# Mutations at the interface of a nanobody modelled against HypA

The target, hydrogenase maturation factor HypA from Planctomycetia: MHELSIALAILDAASEEAARLDGARVLAIHLRFGPLSGVVEEALRSAFELAREGTPFGETSLVFEAVPLVAFCPSCDAERPVASIRHLRCAECGGPASHVVRGRELEVVALEVEP

The starting nanobody: QVQLQESGGGLVQPGGSLRLSCAASGRTSSTYPMSWFRQAPGKEREFVATAYKYTGATFYADSVQGRFTVSRDNAKNTVYLQMNSLKPEDTAVYYCAIGLFAFDELFAEYWGQGTQVTVSS

Computed backbone of the complex, before any changes:
């Protein structure tokens, strides 16, 4: 259900941009997402294929840009990879991270259109 | 900048009905999904329903499925929430939200001020 909701939101964004560009044909939609977004890439691709059927986006592809999970480690005084999404701990020292720096992204970052 | 204004709240008896409206005004980029959330006293704000513009799809929280209907009038940039078979647990402030992923509170870009719905005998 979550992935279908995301797929429908992506279609809303793409349709708005296509209309702004005088109905330009959209070839690809670039989506950026991180591990804390809740996105499962394979499930979202399947949901998008279902959602695009019978629309002008029936041939439109999704291009995924995965973002790593990175958090600030006070012990290391640095941004560090996180060992587990269940517990935000520094992959270098094992100490607790204070806040997520990257990994929550869920955004449409670009549309490729036919000239 | 988008402004959202809810209306239609009030006091109603259990089993009754209300229809909420949320009008979007401001800049024209208000074509994103429109959602309803609610917050009961002492509880966290929770998702209620979403209406998508392009596909016309709708989604509902399990607690309101079959009783509430969300719809939108794209010409008026307005979303509606028809609430039937109201129960005391539906008592809350109802908020309209808009954003690309506004079915998730963390991703809503704009919020209305809310309208009170009270269900009591």
């Amino acid at each position: 259900m979550h992935e279908l909701s995301i797929a429908l939101a992506i279609l809303d964004a793409a349709s708005e941009e296509a209309a702004r560009l005088d109905g330009a044909r959209v070839l690809a939609i670039h989506l950026r997402f991180g591990p804390l977004s809740g996105v499962v890439e394979e499930a979202l691709r399947s949901a998008f294929e279902l959602a695009r059927e019978g629309t002008p986006f029936g041939e439109t592809s999704l291009v995924f840009e995965a973002v790593p999970l990175v958090a600030f480690c006070p012990s290391c005084d640095a941004e560090r990879p996180v060992a587990s999404i269940r517990h935000l701990r520094c992959a270098e020292c094992g100490g607790p991270a204070s806040h997520v720096v990257r990994g929550r992204e869920l955004e449409v970052v670009a549309l490729e259109v036919e000239p | 900048q988008v402004q959202l204004q809810e209306s239609g709240g009030g006091l109603v008896q259990p089993g009754g009905s209300l229809r909420l409206s949320c009008a979007a005004s401001g800049r024209t980029s208000s074509t994103y999904p429109m959602s309803w959330f609610r917050q009961a006293p002492g509880k966290e704000r929770e998702f209620v329903a979403t209406a998508y513009k392009y596909t016309g799809a709708t989604f509902y929280a399990d607690s309101v499925q079959g009783r509430f209907t969300v719809s939108r009038d794209n010409a008026k940039n307005t979303v509606y929430l028809q609430m039937n078979s109201l129960k005391p647990e539906d008592t809350a402030v109802y908020y309209c939200a808009i954003g690309l992923f506004a079915f998730d509170e963390l991703f809503a870009e704009y919020w209305g001020q809310g309208t009170q719905v009270t269900v009591s005998s």

The site centred on a helical stretch of the target, with a largely nonpolar surface around L4, I6, L8 and A9 and the acidic D12 and E16 further along. The binder's CDR1 approached target A9 and E16, CDR2 lay along the helix, and CDR3 reached across to the strand bearing target L106 and V108. Both chains are numbered sequentially, without an antibody scheme.

Structures and effects on binding were all computed, and none was measured. Each trial mutated the best binder so far, termed the parent sequence.

## Trial 1: F101Y

The F101Y variant was predicted to be an impaired binder. In the parent sequence, this CDR3 phenylalanine rested on target I6, A9 and L106. A hydroxyl may have been costly to bury among these nonpolar residues, although the variant gave no reliable pose to examine. F101 was retained.

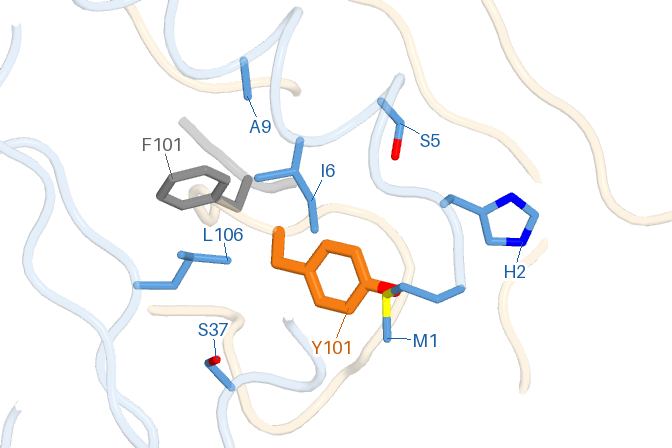
F101Y near target I6, A9 and L106, with the old side chain gray, the new one orange and target residues blue. Only one of the repeated predictions is pictured each time, with dashes for its possible hydrogen bonds; the discussion ignores those that don't recur across predictions.

## Trial 2: T31D

Carrying T31D, the binder was expected to attach less firmly. The CDR1 threonine had donated a hydrogen bond to target E16. Aspartate would replace that donor with a like charge, so repulsion was a likely cause, but the complex could not be modelled with confidence. The mutation was discarded.

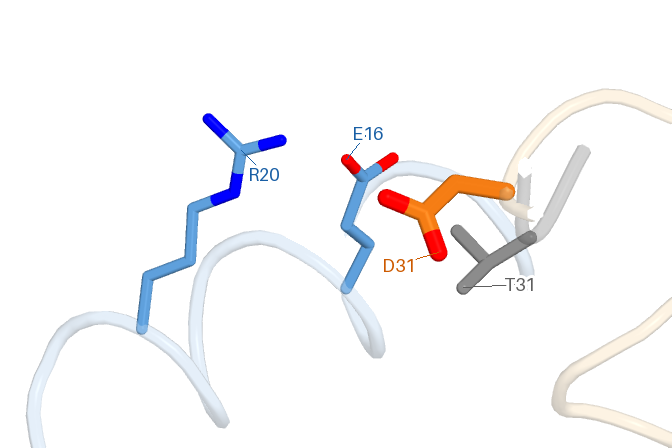
T31D beside target E16 and R20.

## Trial 3: Y32N, Y54R and F107Y

With Y32N, Y54R and F107Y in place, predicted binding was worse. Binder Y32 had only grazed target D12, whereas Y54 in CDR2 had lain against target D12, S15, T55 and F57, and F107 in CDR3 against target L106. No dependable pose emerged, and this trial alone could not apportion the loss. The parent sequence stood.

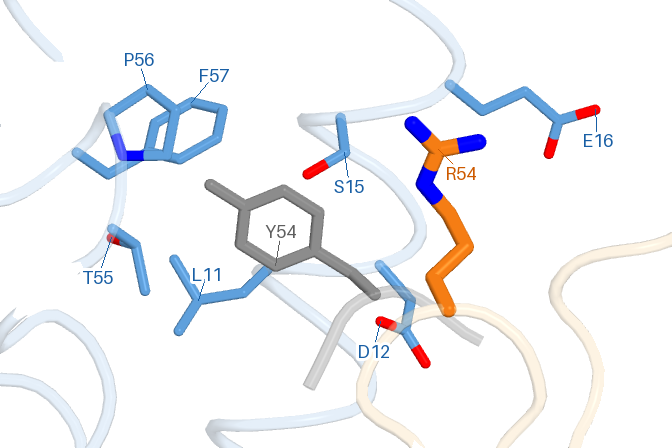
Y54R with target D12, S15, T55 and F57.

## Trial 4: F107Y

The F107Y variant was computed to be a greatly improved binder. The ring kept its contact with target L106, while the added hydroxyl formed a hydrogen bond to the backbone of target R104, probably anchoring CDR3. Binder F101 also reached target E107. The previous loss therefore seemed to involve Y32N, Y54R or both. This variant became the parent sequence.

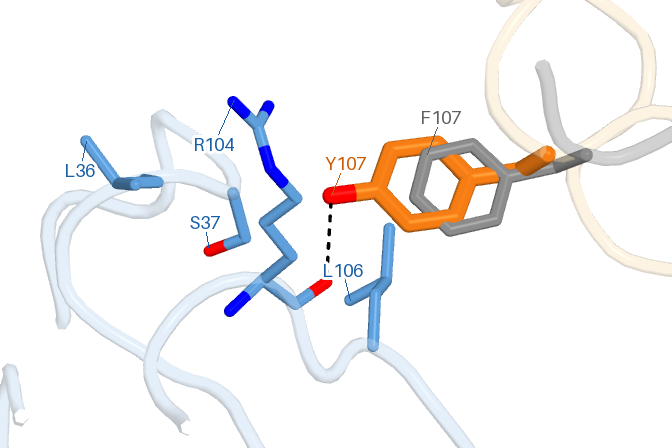
F107Y among target L36, S37, R104 and L106.

## Trial 5: T31S, Y32D and Y107F

Carrying T31S, Y32D and Y107F, the binder was predicted to attach far less firmly. S31 hydrogen-bonded to target E16, where the parent's threonine now merely brushed target A13, and D32 found no stable partner. F107 touched target S37 and L106 but could not bond to the R104 backbone. Binder P33 and Y52 also lost their contacts with target A9 and S5, respectively. Removing the hydroxyl probably contributed, given trial 4, and the set was rejected.

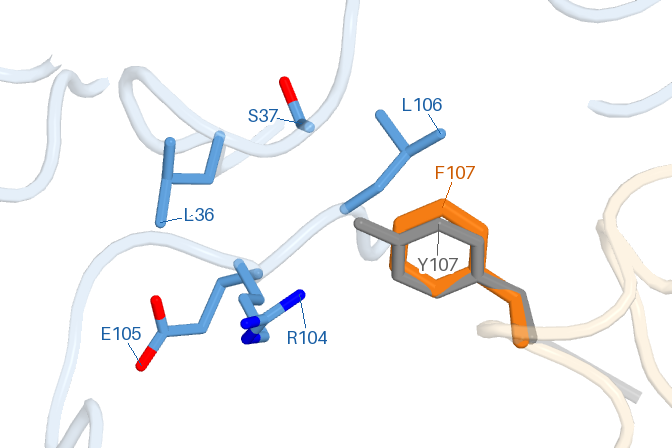
Y107F near target S37, R104 and L106.

## Trial 6: T31A, K53R and D104T

With T31A, K53R and D104T in place, modelled binding was much worse. In the parent sequence, binder K53 had formed a salt bridge with target E16 and a backbone hydrogen bond to D12, while binder D104 touched target M1. Arginine preserved the positive charge, and without a trustworthy pose the contacts offered no explanation. None of the mutations was kept.

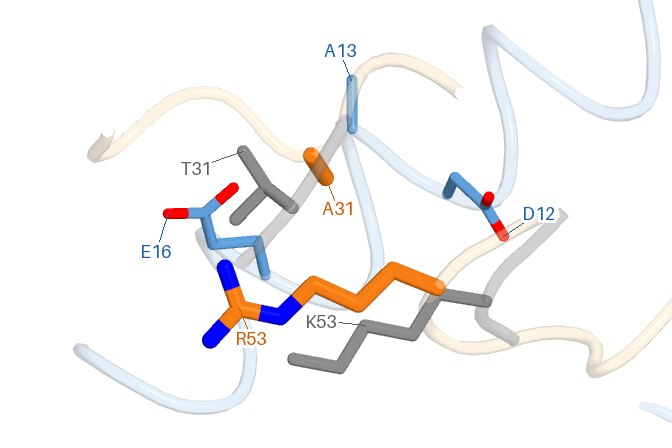
T31A and K53R with target D12, A13 and E16.

## Trial 7: T31A

The T31A variant was predicted to be a roughly equivalent binder. Alanine settled against target D12 and E16, while binder F103 and D104 lost contact with target M1. The threonine hydroxyl thus appeared dispensable here, pointing to K53R, D104T or the combination as the source of the preceding loss. The parent sequence was unchanged.

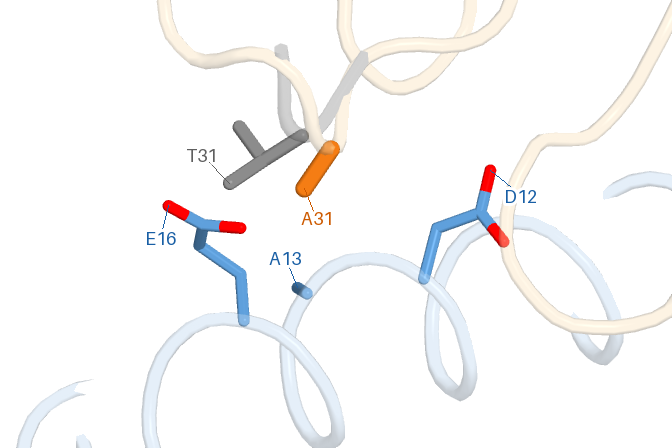
T31A alongside target D12, A13 and E16.

## Trial 8: Y54E, F101W and D104N

Carrying Y54E, F101W and D104N, the binder was expected to attach much less firmly, and its placement was uncertain. Glutamate would bring negative charge close to target D12, tryptophan might crowd the surface around target I6 and A9, and asparagine removed a charge from CDR3. These possibilities could not be separated, and all three mutations were dropped.

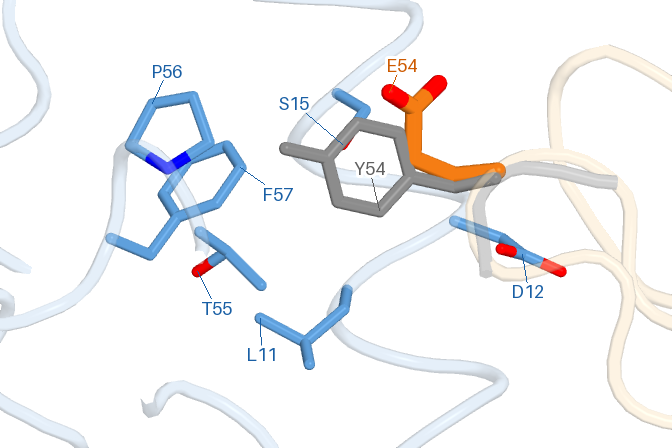
Y54E near target L11, D12, S15 and F57.

## Trial 9: F103I

With F103I in place, predicted binding was about the same. The CDR3 phenylalanine had covered target M1, S5 and I6, whereas isoleucine touched only S5. Binder F59 gained target S5 and F101 gained target I10, although P33 lost target A9. This redistribution may have compensated for the missing ring. F103 stayed in the parent sequence.

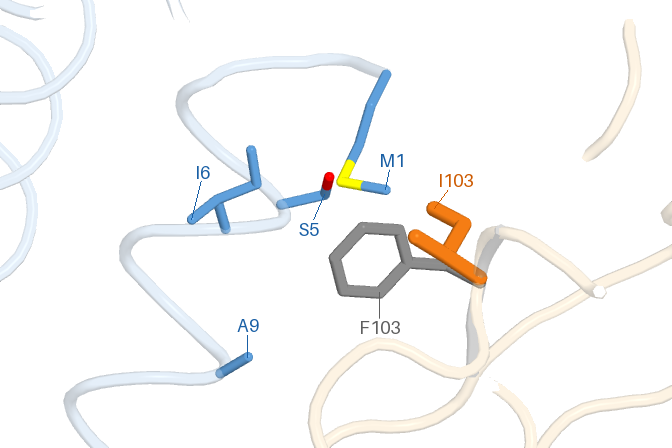
F103I beside target M1, S5, I6 and A9.

## Trial 10: L106G

The L106G variant was computed to bind about as well as the parent sequence. Neither leucine nor glycine at this CDR3 position touched the target consistently, which probably explained the tolerance. Contacts of binder F101 with target E107 and binder D104 with target M1 disappeared at little apparent cost. The mutation was not adopted.

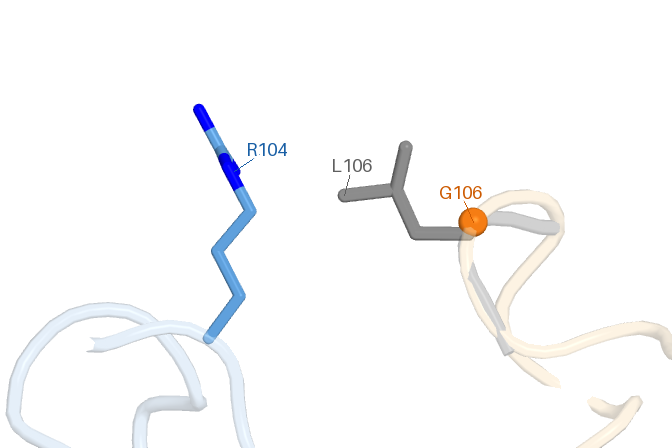
The binder's L106G mutation and target R104.

## Trial 11: S30A, T31S and Y54W

Carrying S30A, T31S and Y54W, the binder was predicted to attach with similar firmness. A30 gave up a marginal contact with target E16, while S31 hydrogen-bonded to that residue. W54 kept the backbone bond to target D12 but left target T55 and F57 for A19 and E16, to which it also hydrogen-bonded. These exchanges may have balanced, and the parent sequence was retained.

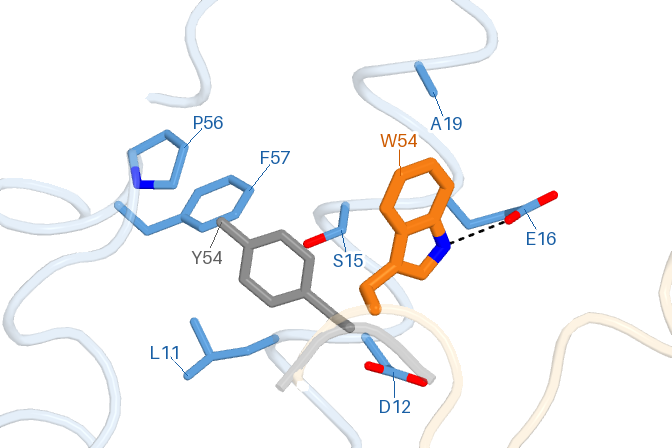
Y54W with target D12, S15, E16 and A19.

## Trial 12: Y107K

With Y107K in place, expected binding was far worse, and no convincing pose was found. Lysine lacked the ring that had lain on target L106 and presented a hydroxyl to the R104 backbone. It might also have been repelled by that arginine. Since phenylalanine too had fared much worse, both ring and hydroxyl appeared to matter. Y107 was kept.

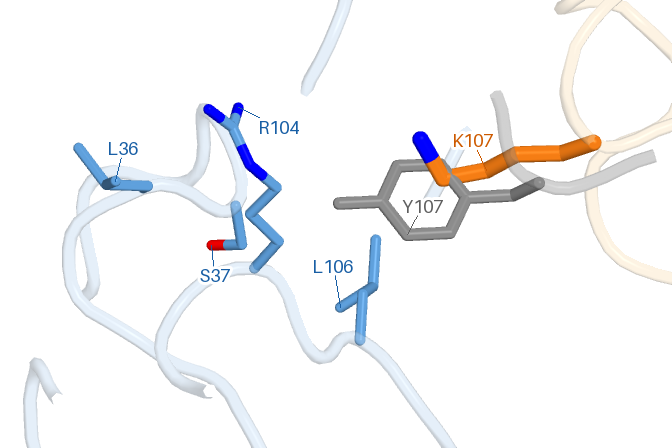
Y107K among target L36, S37, R104 and L106.

## Trial 13: T31H, Y32H and F103L

The variant combining T31H, Y32H and F103L was predicted to be an impaired binder. H31 lay against target E16, and H32 barely reached it. L103 retained only target S5, while binder F101 exchanged target E107 for I10. Isoleucine had tolerated a similar reduction at position 103, which cast some suspicion on the histidines, but the contacts did not settle the cause. The set was discarded.

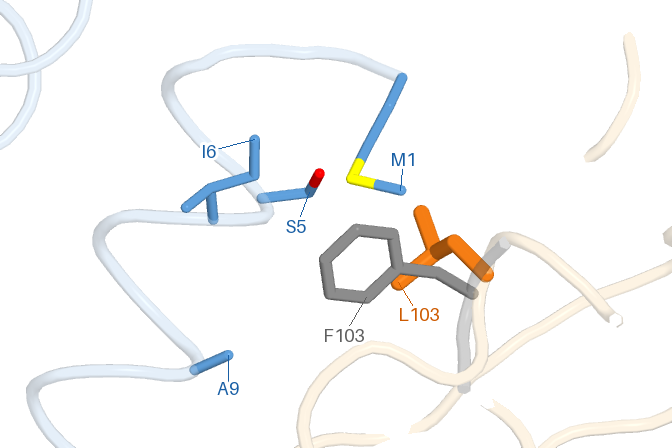
F103L near target M1, S5, I6 and A9.

## Trial 14: Y54L and L106F

Carrying Y54L and L106F, the binder was expected to attach more firmly. L54 preserved the backbone bond to target D12 and the contacts with target S15, T55 and F57, and additionally reached L11, a suitable nonpolar partner. Binder F106 lay against target R104, where leucine had made no lasting contact; an aromatic face can pair favorably with arginine. Either mutation could have supplied the gain, and both entered the parent sequence.

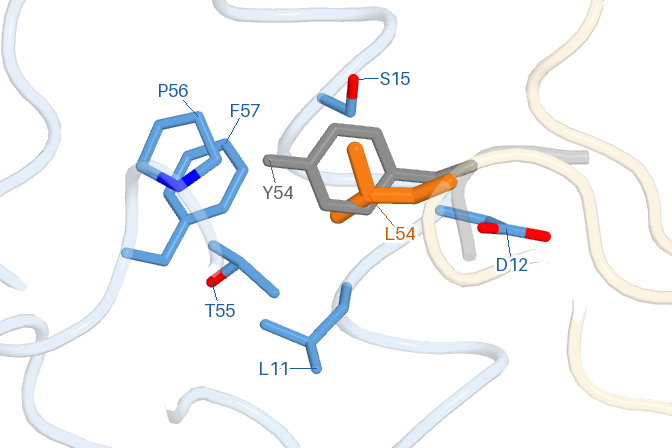
Y54L with target L11, D12, S15, T55 and F57.

## Trial 15: S29N, K53G and F103V

With S29N, K53G and F103V in place, predicted binding was better. Position 29 remained without a steady partner. G53 preserved the backbone bond to target D12, which was lysine's only contact in this parent, and V103 kept target S5 but lost I6. Meanwhile, binder R27 formed a salt bridge with target E16, and T31 hydrogen-bonded to the backbone of target D12. Removing the lysine may have let CDR1 settle differently, although no mutation was isolated. All three were carried forward.

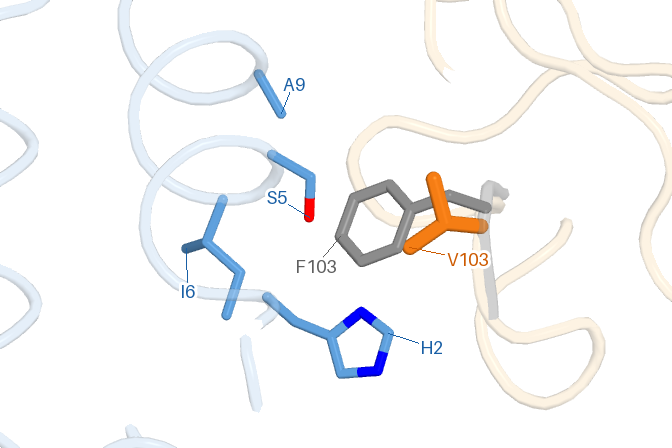
F103V beside target H2, S5, I6 and A9.

## Trial 16: R27Y and Y32D

The variant combining R27Y and Y32D was computed to be a severely impaired binder. Y27 made no persistent contact, forfeiting the salt bridge to target E16, although it also removed a like charge near target R20. Binder Y32 had rested on target A13 and E16, whereas aspartate only skimmed D12. Both mutations made CDR1 more negative beside an acidic surface, a plausible reason for the loss. Neither was retained.

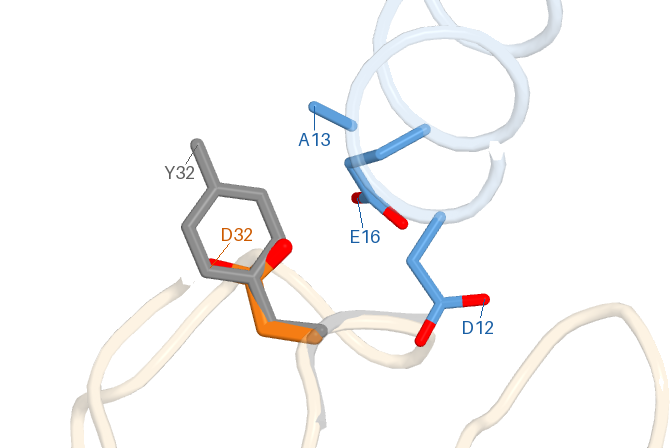
Y32D near target D12, A13 and E16.

## The final design

The best design came from trial 15 and carried S29N, K53G, Y54L, F103V, L106F and F107Y. Its interface was modelled with confidence, and it was predicted to bind far better than the starting nanobody.

Its sequence was: QVQLQESGGGLVQPGGSLRLSCAASGRTNSTYPMSWFRQAPGKEREFVATAYGLTGATFYADSVQGRFTVSRDNAKNTVYLQMNSLKPEDTAVYYCAIGLFAVDEFYAEYWGQGTQVTVSS

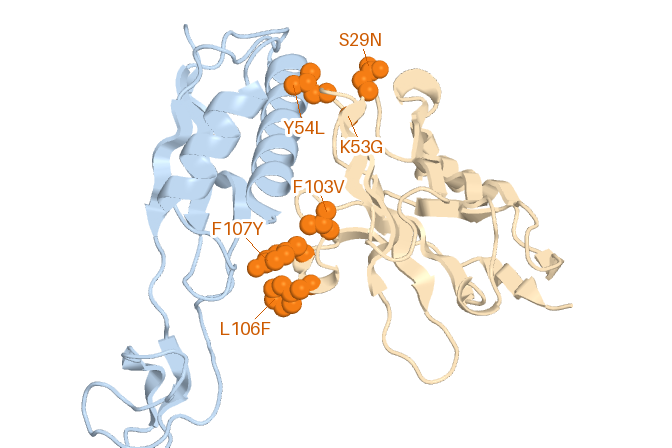
The whole final complex, with the target pale blue, the binder pale orange and side chains differing from the start as orange spheres.

## What the predictions favored

The clearest preference was for tyrosine at binder position 107, with its ring on target L106 and its hydroxyl bonded to the R104 backbone. Phenylalanine was favored at binder position 101, against target I6, A9 and I10. Binder Y52, F59 and L100 also covered the helix throughout, but were never varied.

In CDR2, positions 53 and 54 held target D12 through their backbones, and glycine sufficed at 53. Position 54 appeared to suit an uncharged, hydrophobic side chain, with leucine reaching target L11 and F57. In CDR3, position 103 accepted smaller branched residues, while F106 and D104 flanked target R104, the latter through a salt bridge. In CDR1, the best design met target E16 with R27, the polar S30 and T31, and the ring of Y32.

The predictions disfavored aspartate at binder position 31, tyrosine at 101, and phenylalanine or lysine at 107. Replacements of Y32 or D104, and charged residues at 54, occurred only in losing combinations, so the evidence against them was weaker. Overall, the models favored nonpolar cover for the helix, a tyrosine anchor beside the strand, and no added negative charge near target D12 and E16.